We began with a 66-residue minibinder, modelled with two helices and their connecting loop resting against a peptidoglycan-binding protein from Actinomycetes.

The target sequence was: MAATPAHAAYGPCNTTVHRTDGLAVDNYYVVPARTGNGLSCYMQYQTGSENAVEALQKAILRCYGETYAAQRIRDTGGADGSYGNGTVEAVRWLQANRLGVSADGVYGPATRQAMRWPDYWRDPRNGDIEFISCYNPPF

The starting binder was: QPPATPEEAAEAYRRIADQAHAILERKGYGQGLVSPEERARELDRRARHHAKHLLRRNPRFAPHFQ

The predicted pose of the binder on its target:
């Protein structure tokens, strides 16, 4: 019987989900995900759905906006939902210089867990969305 | 119900922030961060924001947390 490769346990990110940190129901993060597999998914060069890639790009721009990584994303079209060379370079730089994980330019669970993500609050009275801050939630 | 005194507001804030901090610590909040000092600051910052946000929504305490 063939052994399952390490990446066969999860596939490409194909959606996003909202996650909370459990303190307030109206606070949430927008996190790349895979239907039926939670947050265990990957993205790499030309891989990942438009909305999942965009969520990652927005997180880098918002939470790492002063860095070379964010500049590479801005220079290559911003949060356009395409995991192109600018996004590969951005992720690789963050992995090496801020996240302390393998610097392969591939988004996966280790990179997700090491990153800070934008925390949003939805006003339950009118639905307005407020950016609160960047945090490292435990997912 | 009468408005909170500054002393009552400070106590409510401290209590809620301490409870939030304990929950966040138990959930592993900030464990992806590189240093223990950074993790401690992140936990404290999130707990304080939770407490402030909660008290802003309570009319008894809201004037103290704008």
């Amino acid at each position: 019987m063939a052994a399952t490769p390490a990446h066969a346990a999860y596939g490409p990110c194909n959606t996003t989900v909202h996650r909370t940190d459990g303190l307030a129901v109206d606070n949430y993060y927008v996190v790349p995900a895979r239907t039926g597999n939670g947050l265990s998914c990957y993205m790499q060069y030309q891989t990942g759905s438009e909305n999942a890639v965009e969520a990652l790009q927005k997180a880098i721009l918002r939470c790492y906006g002063e860095t070379y990584a964010a500049q590479r994303i801005r220079d290559t079209g911003g949060a356009d939902g395409s995991y192109g060379n600018g996004t590969v370079e951005a992720v690789r730089w963050l992995q090496a210089n801020r996240l302390g994980v393998s610097a392969d330019g591939v988004y996966g669970p280790a990179t997700r867990q090491a990153m800070r993500w934008p925390d949003y609050w939805r006003d339950p009275r009118n639905g307005d969305i407020e950016f609160i801050s960047c945090y490292n939630p435990p997912f | 119900q009468p408005p909170a005194t500054p002393e009552e507001a400070a106590e409510a804030y401290r209590r809620i922030a301490d409870q939030a901090h304990a929950i966040l610590e138990r959930k592993g909040y900030g464990q992806g961060l590189v240093s223990p000092e950074e993790r401690a600051r992140e936990l404290d910052r999130r707990a304080r924001h939770h407490a402030k946000h909660l008290l802003r929504r309570n009319p008894r305490f809201a004037p103290h947390f704008q």

The binder's first helix leaned on target Leu23, its loop ran past target Asn136, and its second helix stretched from target Arg116 across Tyr135 to Trp121. All the structures and outcomes you will hear about came from computation, and none from experiment. Each change was made on the best design so far and kept only if it improved on it.

Our first design carried p.Glu42Tyr in the second helix, where the glutamate had formed a salt bridge with target Arg116, touched Tyr135 and hydrogen-bonded to the Asn136 backbone. The mutant was predicted to bind far less avidly than the starting design. It found no reliable placement, probably because a bulky, neutral ring could not replace the carboxylate.

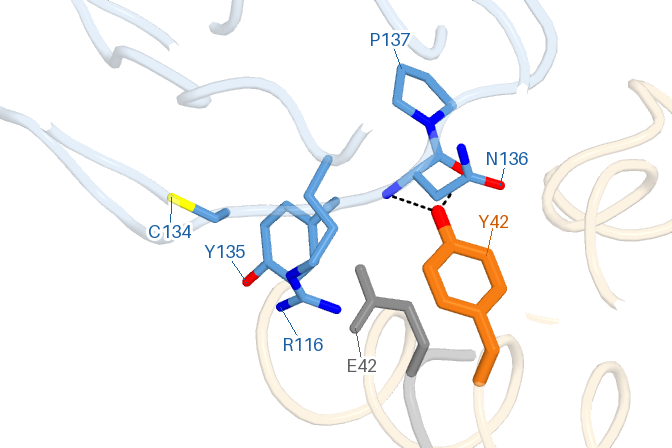
Here is p.Glu42Tyr, with the old side chain gray, the new one orange, and target residues, including Arg116, Tyr135 and Asn136, blue. The close-ups each come from a single predicted structure, whose polar contacts are dashed; only those that persist from model to model count as bonds in the text.

A turn along came p.Arg45Met. The arginine had hydrogen-bonded to target Ser133 and the Cys134 backbone and rested on Tyr135, close to the like charge of Arg116. Computed binding strength seemed level with the start. Methionine kept only the Tyr135 contact, so relief from repulsion may have offset the lost hydrogen bonds.

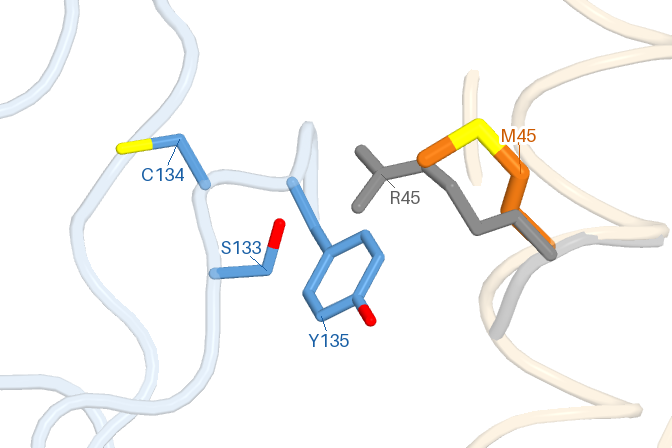
This is p.Arg45Met beside target Ser133, Cys134 and Tyr135.

In the first helix, p.Ala20Met lengthened a side chain that touched target Leu23. The modelled complex seemed about as tightly bound as before. Methionine met the same leucine, which gained a contact with binder Lys27 and lost one with binder Arg46, apparently an even trade.

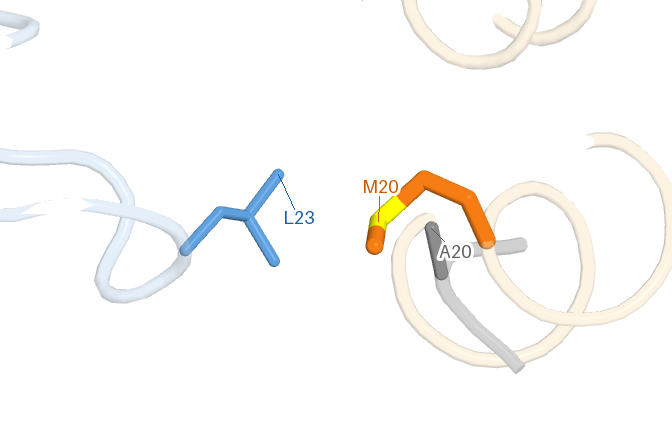
Here p.Ala20Met appears with target Leu23.

With p.Arg45Val, we returned to the arginine lying along target Ser133, Cys134 and Tyr135. The interface was predicted to become neither stronger nor weaker. Valine only grazed Tyr135, suggesting that this position contributed little on balance.

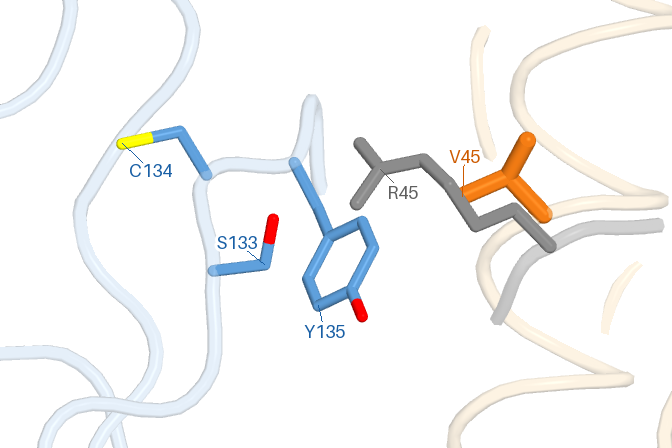
Target Ser133, Cys134 and Tyr135 accompany p.Arg45Val.

Next door, p.Arg46Glu reversed the charge of a residue that had paired with target Asp21 and lain against Leu23 and Tyr135. In the predictions, this binder badly underperformed the starting design. No dependable arrangement emerged, plausibly because an acid now faced the acidic Asp21.

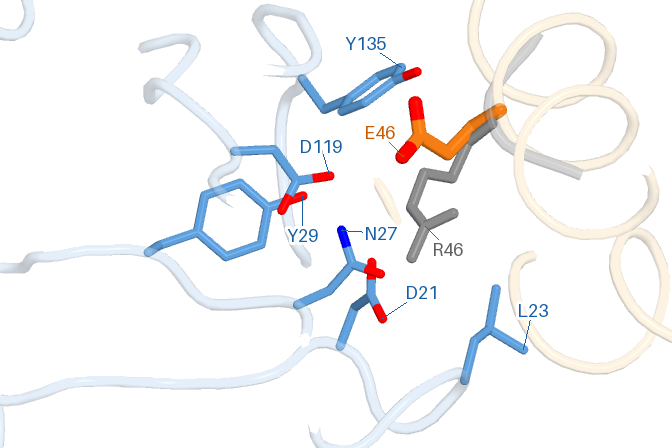
The p.Arg46Glu variant is laid onto the earlier pose, near target Asp21, Leu23, Asp119 and Tyr135.

The change p.Arg46Leu replaced that same partner of target Asp21 with a neutral, hydrophobic side chain. This mutant was expected to bind far less avidly than the start, and its placement was also uncertain. Avoiding repulsion was apparently not enough: the site seemed to need arginine's positive charge, its reach, or both.

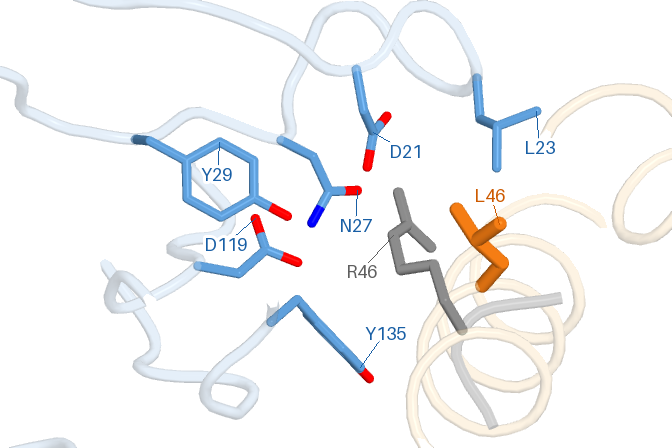
The p.Arg46Leu variant is overlaid on the earlier pose, with target Asp21, Leu23, Asp119 and Tyr135.

In the binder's loop, p.Leu33Ser replaced a leucine nestled against target Asn136. Predicted binding strength was lower than for the starting design. The binder could not be positioned with confidence; perhaps a small, polar serine offered too little packing to steady the loop.

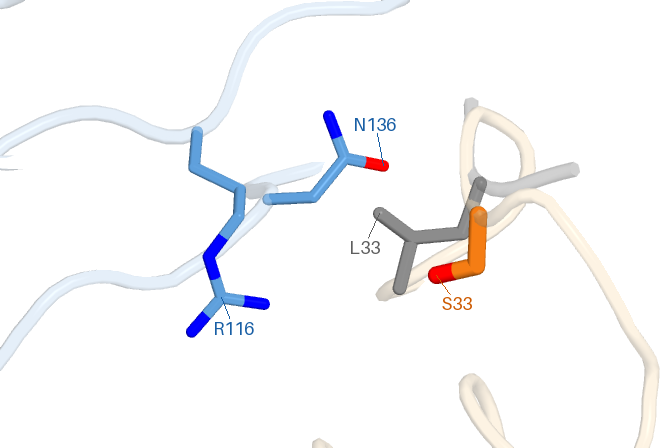
This view shows p.Leu33Ser with target Arg116 and Asn136.

At the far end of the second helix came p.Arg57Met. The arginine had lain against target Trp121 and Pro124, near the positive Arg125. With this change, the modelled complex seemed more tightly bound, and it became the best design so far. Methionine packed against all of those residues, while binder His53 gained contact with target Ile132. The likely benefit was removing repulsion while preserving hydrophobic contact.

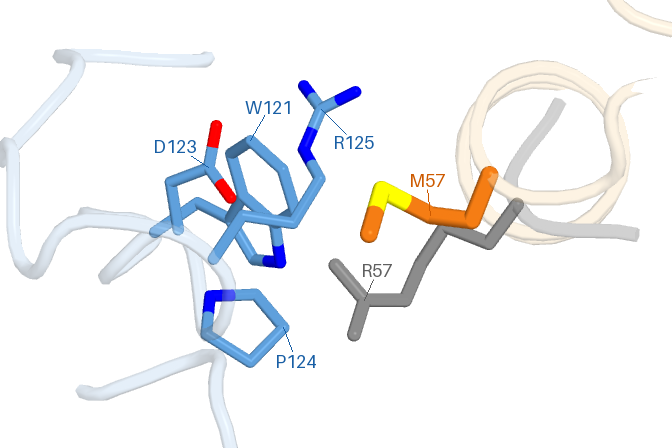
Here is p.Arg57Met among target Trp121, Pro124 and Arg125.

On that background, p.Leu24Met altered a first-helix contact with target Leu23. The computed interface became neither stronger nor weaker, so leucine stayed. Methionine still touched Leu23, and binder Tyr29 gained hydrogen bonds to target Asp21 while leaving Tyr135. A flexible hydrophobic residue of similar size seemed a fair substitute.

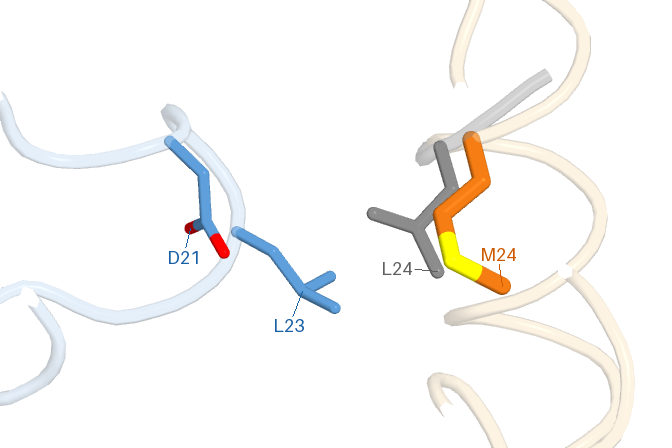
Target Asp21 and Leu23 are drawn with p.Leu24Met.

The next design carried p.Tyr29Val in the binder's loop, where the ring had been touching target Asp21, Tyr135 and Pro137. This binder was predicted to outperform the best design so far, and the change was carried forward alongside Met57. Valine rested on target Pro138, and the backbone of binder Gln31 gained a hydrogen bond to target Asn136. A smaller side chain may have let the loop settle more snugly.

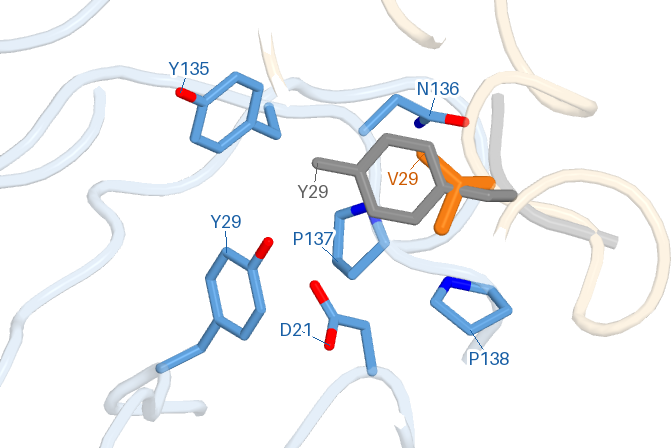
Here the binder's p.Tyr29Val is shown with target Asp21 and Tyr135 through Pro138.

Then p.Val29Thr put a hydroxyl in place of one methyl group on the valine touching target Pro138. The mutant was expected to bind far less avidly than the best design so far. Threonine made no lasting contact, and binder Arg45 lost its hydrogen bond to target Ser133, although binder Arg46 gained contacts with target Leu23 and target Tyr29. Since threonine and valine have similar shapes, valine's nonpolar character probably mattered.

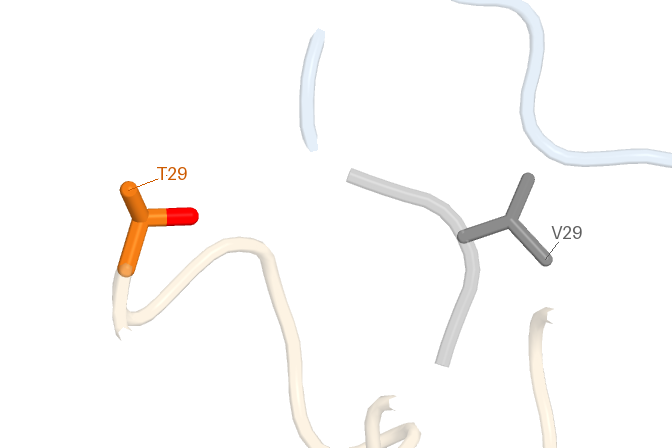
For p.Val29Thr, the old binder is laid onto the new pose, with no target residue near enough to draw.

With p.Glu42Asp, we shortened the acid that engaged target Arg116, Tyr135 and the Asn136 backbone. Predicted binding strength was higher, and Asp42 joined Val29 and Met57 in the best design so far. Aspartate kept the salt bridge and hydrogen bond but left Tyr135, and binder Arg41 came near the like-charged target Arg116. Those contacts did not explain the gain, though a shorter acid might give up less freedom on binding.

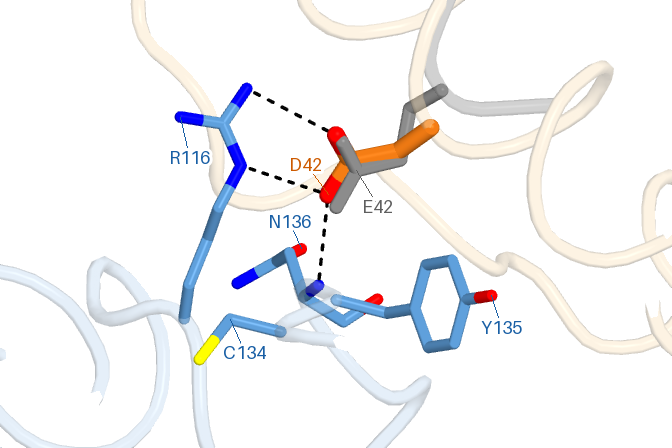
This is p.Glu42Asp beside target Arg116, Tyr135 and Asn136.

The change p.Met57Lys replaced the methionine lying across target Trp121, Pro124 and Arg125. The modelled complex seemed more loosely bound than with the best design so far. Lysine retained only Trp121. As with the original arginine, a positive charge probably sat poorly beside Arg125.

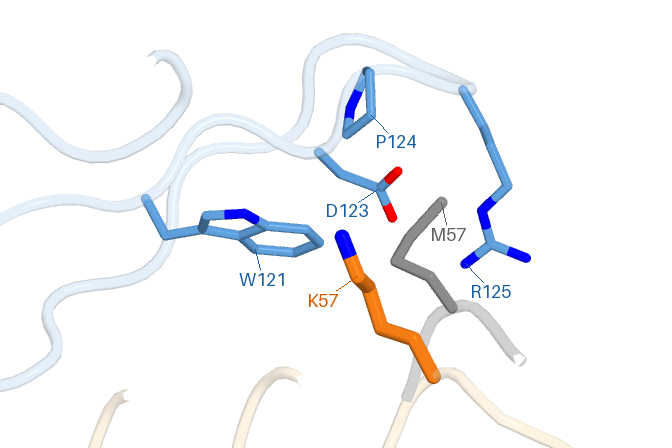
Target Trp121, Pro124 and Arg125 appear with p.Met57Lys.

Near the end of the first helix, p.Lys27Pro replaced a lysine that by now touched target Pro138. The interface was predicted to become much weaker. Proline held no stable contact, and binder Gly30 and Gln31 lost their backbone hydrogen bonds to target Asn136. Lacking an amide hydrogen, the rigid proline probably distorted the helix end and the loop beyond it.

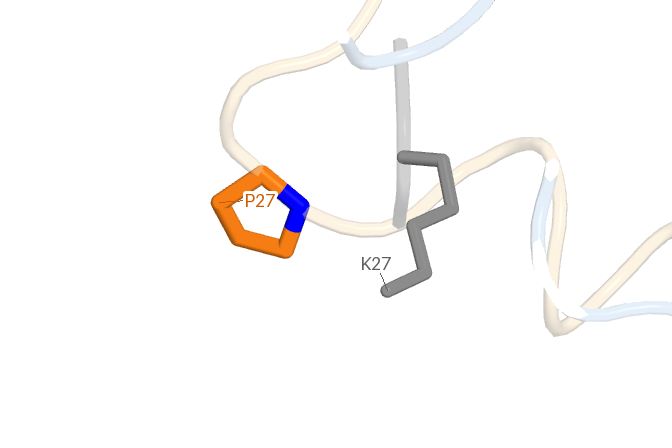
For p.Lys27Pro, the old binder is superimposed on the new pose, and no target residue lies within drawing range.

Next, p.Gly30Tyr added a ring to a loop residue whose backbone hydrogen-bonded to that of target Asn136. In the computation, this binder fell far short of the best design so far. Tyrosine kept that bond and added packing against target Tyr135 and Asn136, but binder Asp42 and Arg45 lost their hydrogen bonds to the target backbone. The ring seemed to win its contacts at the second helix's expense.

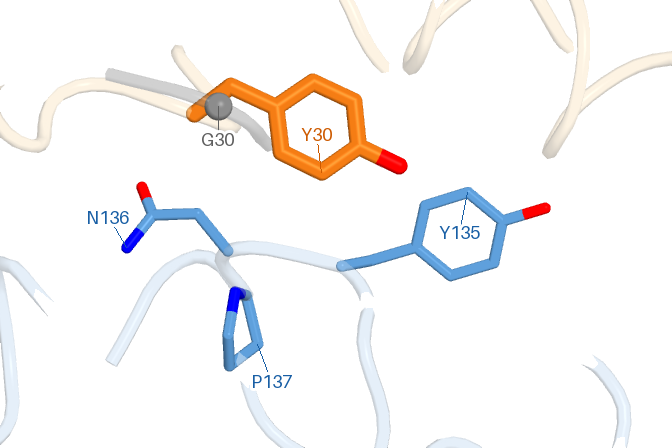
Here is p.Gly30Tyr with target Tyr135, Asn136 and Pro137.

With p.Leu33Met, we revisited the loop leucine, now against both target Arg116 and Asn136. The mutant was predicted to bind less avidly than the best design so far. Methionine had the same partners, so the contacts offered no explanation. Together with the serine result, this hinted that leucine's branched, hydrophobic shape mattered.

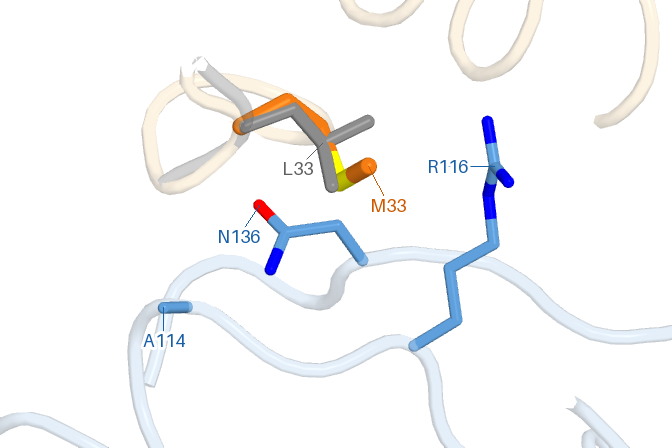
This view places p.Leu33Met near target Ala114, Arg116 and Asn136.

The change p.Leu24Trp enlarged the first-helix leucine that sat against target Asp21 and Leu23. Computed binding strength seemed far lower than for the best design so far. No convincing bound arrangement appeared, suggesting that a site able to take methionine had no room for a rigid indole.

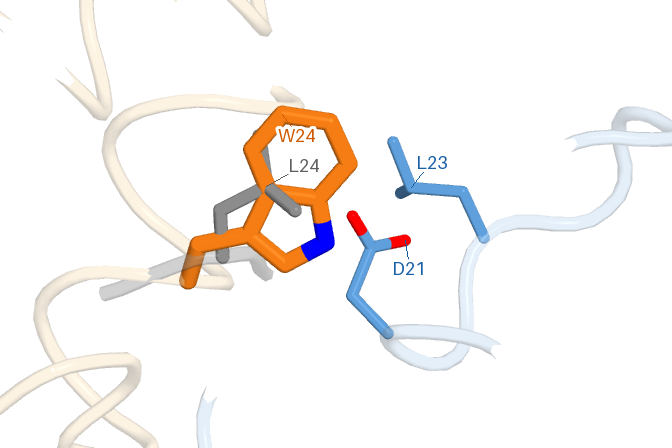
The p.Leu24Trp variant is laid onto the earlier pose beside target Asp21 and Leu23.

The best design overall therefore combined p.Tyr29Val, p.Glu42Asp and p.Arg57Met. It was predicted to bind far better than the start, with a confidently modelled interface.

Its sequence was: QPPATPEEAAEAYRRIADQAHAILERKGVGQGLVSPEERARDLDRRARHHAKHLLRMNPRFAPHFQ

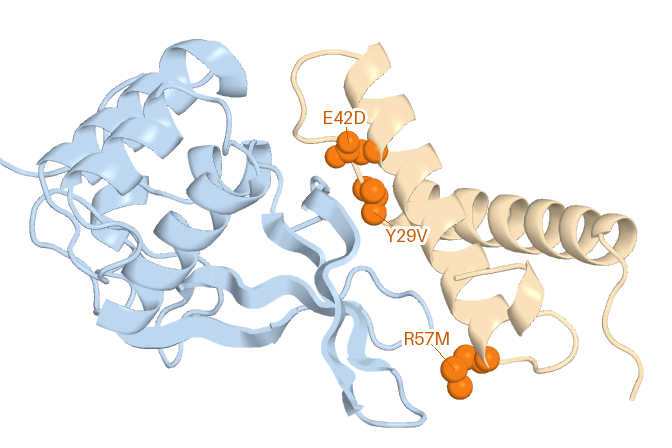
The whole final complex shows the target in pale blue, the binder in pale orange, and side chains that differ from the start as orange spheres.

So what did this target want? The predictions favored matched charges on the binder's second helix: a short acid at 42 for target Arg116, and arginine at 46 for target Asp21 and Asp119. They favored uncharged methionine at binder position 57, against target Trp121, Pro124 and Arg125, and leucine or methionine at 24, against target Leu23. The binder's loop did best with valine at 29, glycine at 30 and leucine at 33, and with its backbone hydrogen-bonded to target Asn136. Binder positions 20 and 45 tolerated the changes tried.

The predictions argued against giving the binder aromatic bulk at 24, 30 or 42, a small polar residue at 29 or 33, proline at 27, an acid or leucine at 46, or a positive charge at 57.